Client: My target is a bacterial CENP-V/GFA domain-containing protein, or possibly one domain of it: MTTTGGCYCGEIRYEADGEPVMKGECHCRECQYLTGGQANDFMAMPTAGFRYTKGEPKKFKRSDLDHAVTREFCGTCGTHILTRSPALPDAVILKVGSLDDTSLFGQPQVVMQTADAPSFHHIPEGIPSFERFPG

My starting binder is an antibody Fv: VH: EVQLVQSGAEVKKPGSSVKVSCKASGYTFNNYNISWVRQAPGQGLEWMGEIKLIFETTYYAQKFQGRVTITADESTSTAYMELSSLRSEDTAVYYCARSKLLSPSGLLYWGQGTLVTVSS VL: NFMLTQPHSVSESPGKTVTISCTRSSGNIEGNSVQWYQQRPGSAPTTVIYRNSDRPSGVPDRFSGSIDSSSNSASLTISGLKTEDEADYYCQSSDLDINILVFGGGTKLTVL

Where does it sit?

Consultant: Mostly on loops, around target A87 to D90, Q109 and P128 to G135, and on the strand residues V21 and M22. Numbering is sequential along each chain, and binder residues carry a VH or VL label. All structures and outcomes here are computed by comparing predicted interfaces, not measured.

Client: What does VH L102Y do in CDR-H3?

Consultant: The leucine rests against target M22 and L88. With tyrosine, the candidate is a poorer predicted binder and has no reliable placement. A large ring with a hydroxyl may fit this nonpolar patch badly.

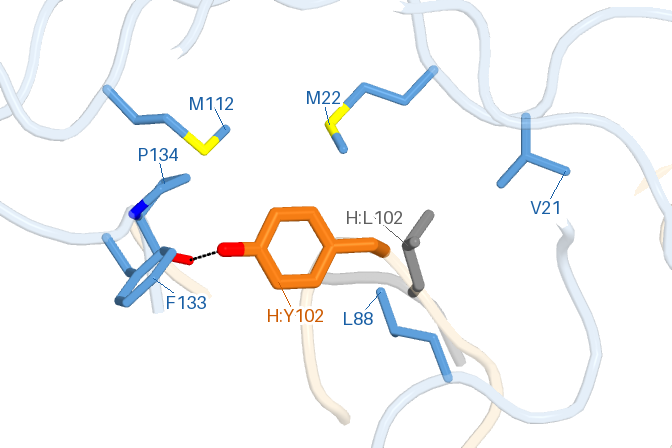
VH L102Y near target V21, M22 and L88, with the old side chain in gray, the new one in orange and target residues in blue. These views use one predicted model apiece and draw its polar contacts as dashes; the discussion ignores those that don't recur across predictions.

Client: And VH Y32F in CDR-H1?

Consultant: The tyrosine touches G135, the target's last residue. Phenylalanine comes out behind in the prediction, and its pose is uncertain. Only the hydroxyl is removed, so that group presumably helps, though no hydrogen bond is evident to explain why.

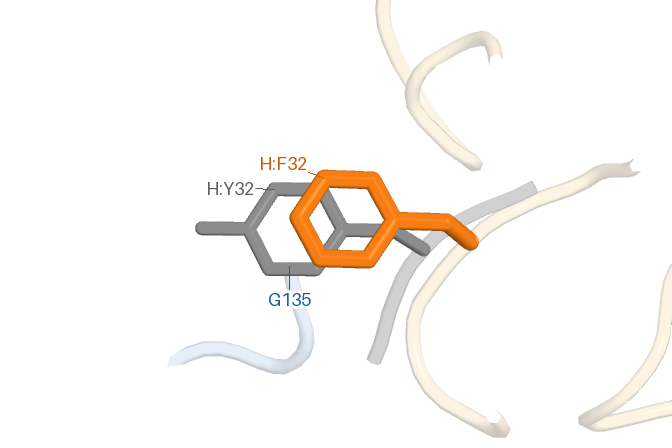
VH Y32F beside target G135.

Client: What about its neighbour, VH N31M?

Consultant: The asparagine lies against target F130 and P134. This is a poorer predicted binder, so the start remains the incumbent. Without a trustworthy pose, I can only suggest that methionine's long, flexible chain is hard to accommodate.

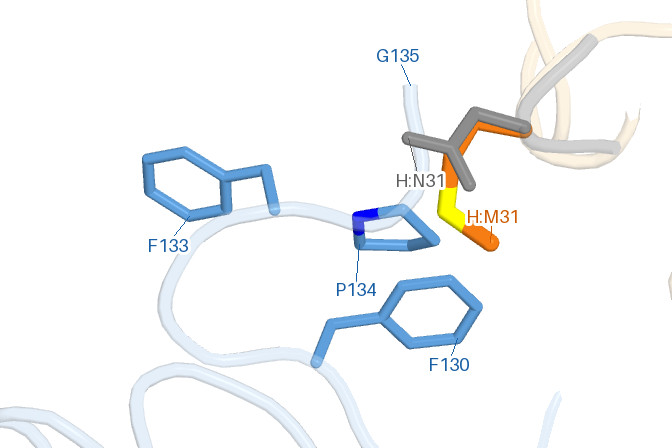
VH N31M, overlaid on the earlier design's pose, near target F130 and P134.

Client: How does VH F55L fare in CDR-H2?

Consultant: The phenylalanine contacts target M22 and Q109. The candidate comes out far ahead in the prediction and becomes the incumbent. Leucine keeps Q109 and gives up M22, while VH I54 gains target V110. The smaller side chain probably lets the loop settle more comfortably against the target.

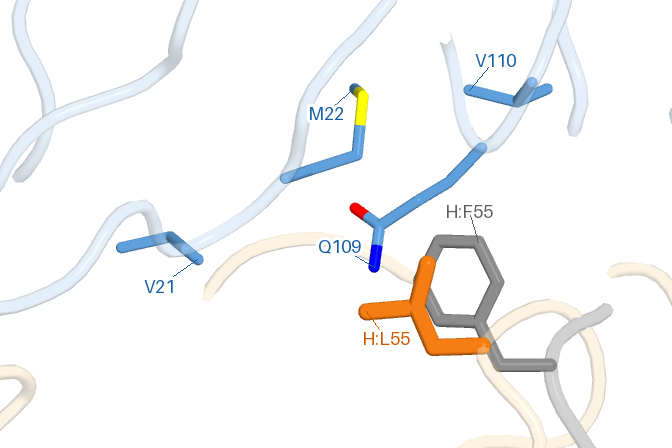
VH F55L among target M22, Q109 and V110.

Client: With that carried forward, what does VH I54F do?

Consultant: The isoleucine now meets target V110, F130 and P134. Phenylalanine makes a far poorer predicted binder, with no dependable pose. Both residues are hydrophobic, so shape is the likely problem: a broad ring may not fit where a compact, branched chain does.

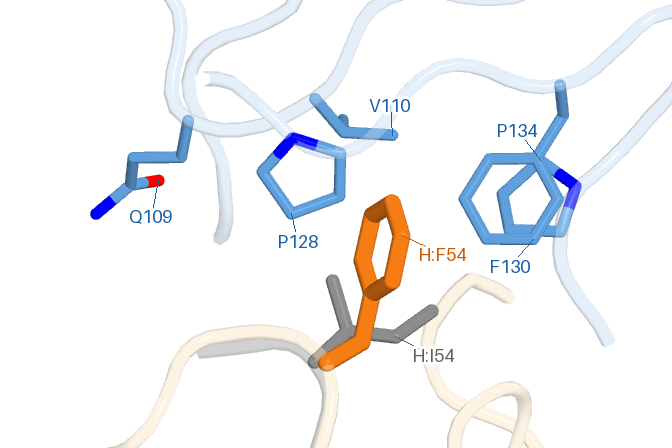
VH I54F near target V110, F130 and P134.

Client: And VH S105T in CDR-H3?

Consultant: The serine makes no consistent contact with the target. The prediction puts the candidate level with the incumbent, so serine stays. Threonine finds no lasting contact either, which probably explains why its extra methyl matters little.

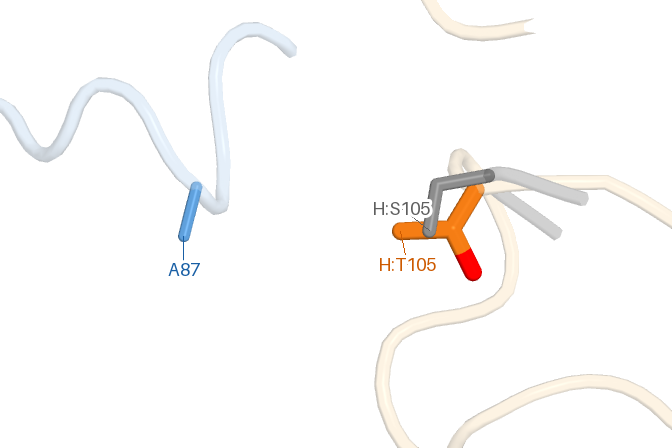
VH S105T with target A87.

Client: What happens with VH L102Q?

Consultant: In the incumbent, this leucine nestles against target V21, M22 and L88. Glutamine comes out far behind in the prediction, and the complex cannot be placed with confidence. Burying an amide among nonpolar groups is likely costly. Together with the tyrosine result, this suggests a need for a medium-sized, wholly nonpolar side chain.

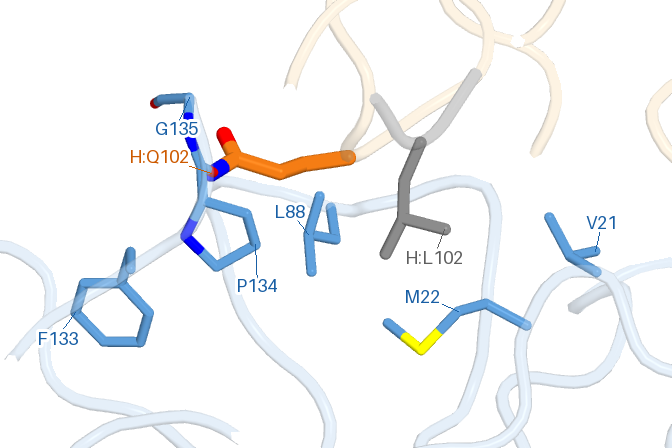
VH L102Q, overlaid on the earlier design's pose, near target V21, M22 and L88.

Client: What about VL D97I in CDR-L3?

Consultant: The aspartate only grazes target G18, E19 and P46. The mutation gives a better predicted binder and joins VH F55L in the incumbent. Isoleucine sits against target P46, although VL L96 loses target V21. A nonpolar chain plausibly suits the proline ring, and removing a negative charge near target E19 may also help.

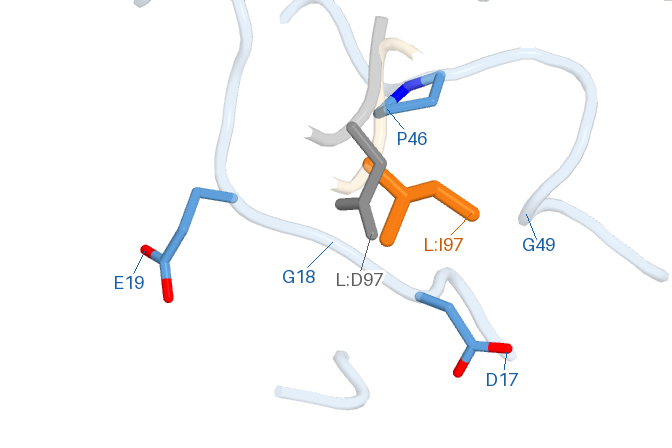
VL D97I near target D17, E19 and P46.

Client: Back in CDR-H3, how does VH L101F do?

Consultant: The leucine touches target M22. Predicted binding is about the same, and the mutation is not kept. Phenylalanine reaches target V110 and P134 as well as M22. VH I54 also picks up target P134, and VH S103 hydrogen-bonds to the backbone of target A87. Why these extra contacts bring no advantage is unclear.

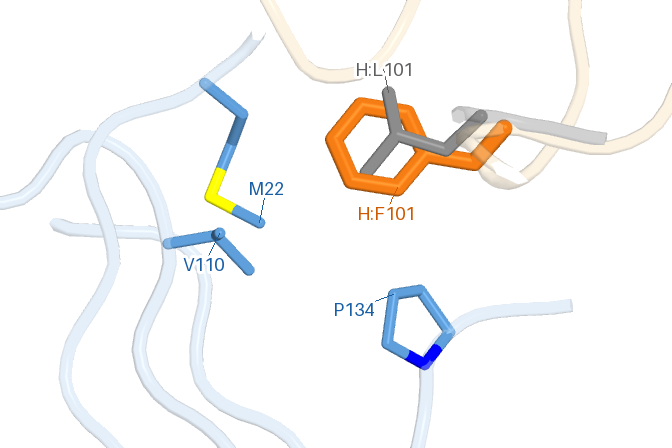
VH L101F among target M22, V110 and P134.

Client: And VL G31R in CDR-L1?

Consultant: The glycine skims target T47, A48 and D90. Arginine comes out neither ahead nor behind in the prediction, so glycine remains. The new residue hydrogen-bonds to the backbone of target T47 and leans on A48. The cost of ordering a long, charged chain may cancel that gain.

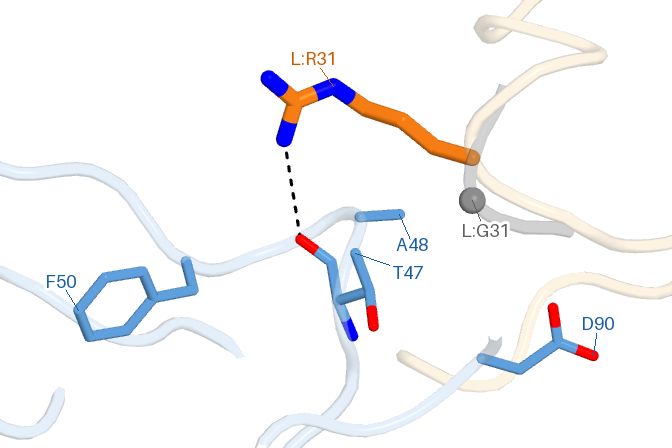
VL G31R near target T47, A48 and D90.

Client: What does VH K52R do in CDR-H2?

Consultant: The lysine makes only glancing contact with target V21. This candidate is a better predicted binder and takes over as the incumbent. Arginine also just brushes V21, but VH P104 now rests on that residue and VL I97 gains target G49, while VL L96 loses target D90. The benefit may be indirect, through a shift in how the loops sit.

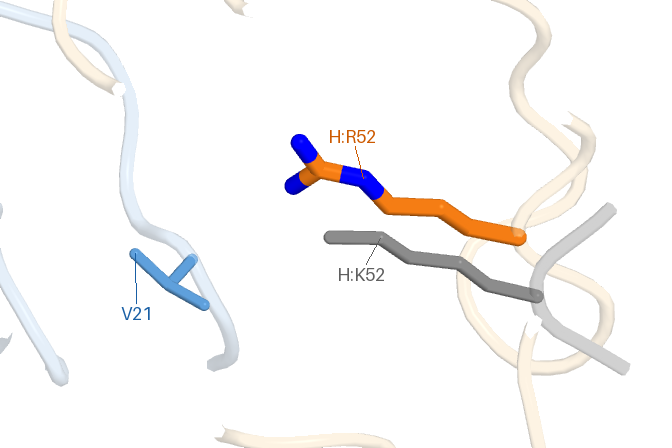
VH K52R beside target V21.

Client: At the same position, what about VH R52D?

Consultant: The arginine has just that light touch on target V21. Aspartate comes out behind in the prediction, so arginine stays. The new side chain has no stable target contact. VH P104 moves from target V21 to P89, VL I97 loses target G49, and VH L102 and VL L96 gain target V21 and D90, respectively. Length or positive charge may support the loops' arrangement, with arginine's broad tip doing so better than lysine's.

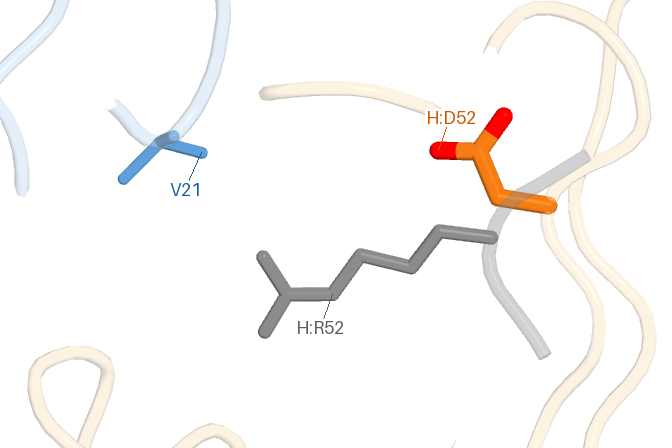
VH R52D beside target V21.

Client: How does VL G31F compare?

Consultant: The glycine lies at the fringe of target T47, A48, P89 and D90. The prediction is essentially a tie, and the incumbent stands. Phenylalanine lies across target T47 and A48, and VL I97 also reaches A48. As with arginine here, covering this helical patch seems to add little.

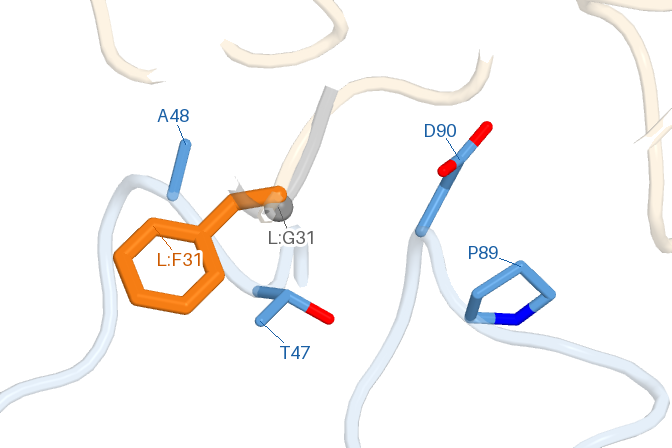
VL G31F near target T47, A48, P89 and D90.

Client: And VH N31P?

Consultant: The asparagine now contacts target F130. Proline gives a comparable predicted binder and is not carried forward. It keeps F130, while VH K100 replaces VH Y32 against target G135 and VH L102 gains target F133. Compact residues may fit here better than methionine, though that mutation sits in a different background.

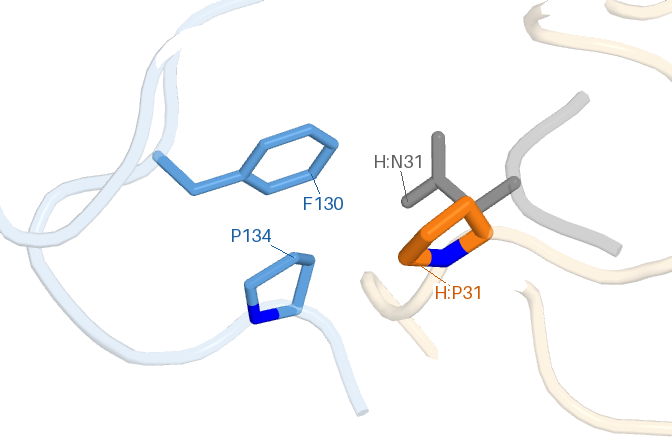
VH N31P near target F130 and P134.

Client: What about VH I54P?

Consultant: In the incumbent, the isoleucine presses against target Q109 and V110. The candidate comes out behind in the prediction. Proline loses V110 and scarcely reaches Q109. It is probably too short or too rigid for a space where phenylalanine seems too bulky.

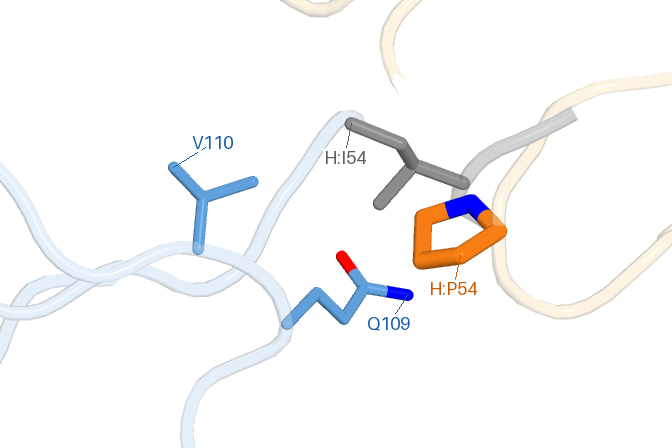
VH I54P near target Q109 and V110.

Client: Which candidate ranks highest overall?

Consultant: The one with VH K52R/F55L and VL D97I. It is a far better predicted binder than the start, and its interface is confidently modelled.

Its sequence is: VH: EVQLVQSGAEVKKPGSSVKVSCKASGYTFNNYNISWVRQAPGQGLEWMGEIRLILETTYYAQKFQGRVTITADESTSTAYMELSSLRSEDTAVYYCARSKLLSPSGLLYWGQGTLVTVSS VL: NFMLTQPHSVSESPGKTVTISCTRSSGNIEGNSVQWYQQRPGSAPTTVIYRNSDRPSGVPDRFSGSIDSSSNSASLTISGLKTEDEADYYCQSSDLIINILVFGGGTKLTVL

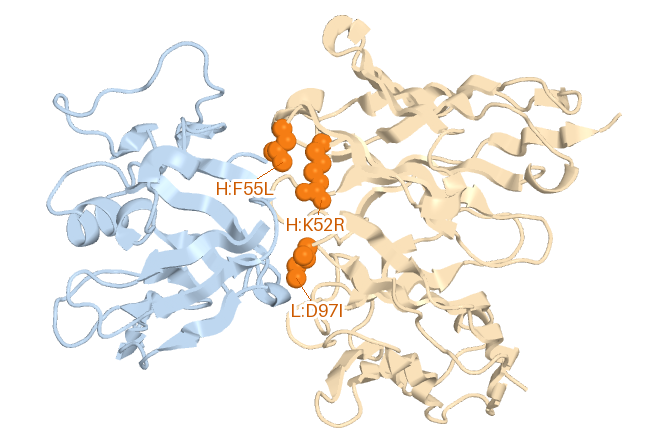
The whole final complex, with the target in pale blue, the binder in pale orange and the side chains of VH K52R/F55L and VL D97I as orange spheres.

Client: So what does this target want from a binder?

Consultant: The predictions favor medium-sized aliphatic side chains: VH L102 on target M22 and L88, VH I54 on target Q109 and V110, VH L55 on target Q109, and VL I97 around target P46. They also prefer arginine at VH 52, apparently for indirect reasons, and tyrosine over phenylalanine at VH 32.

VL S33 hydrogen-bonds to target D90, and VL R51 to the backbone of target A87, in both the starting and final models, though no candidate tests their importance.

The predictions argue against aromatic rings at VH 54, 55 and 102, proline at VH 54, glutamine at VH 102, methionine at VH 31, and aspartate at VH 52 or VL 97. Larger residues at VH 101 or VL 31 add contacts without improving predicted binding, so a good fit appears to matter more than extra bulk.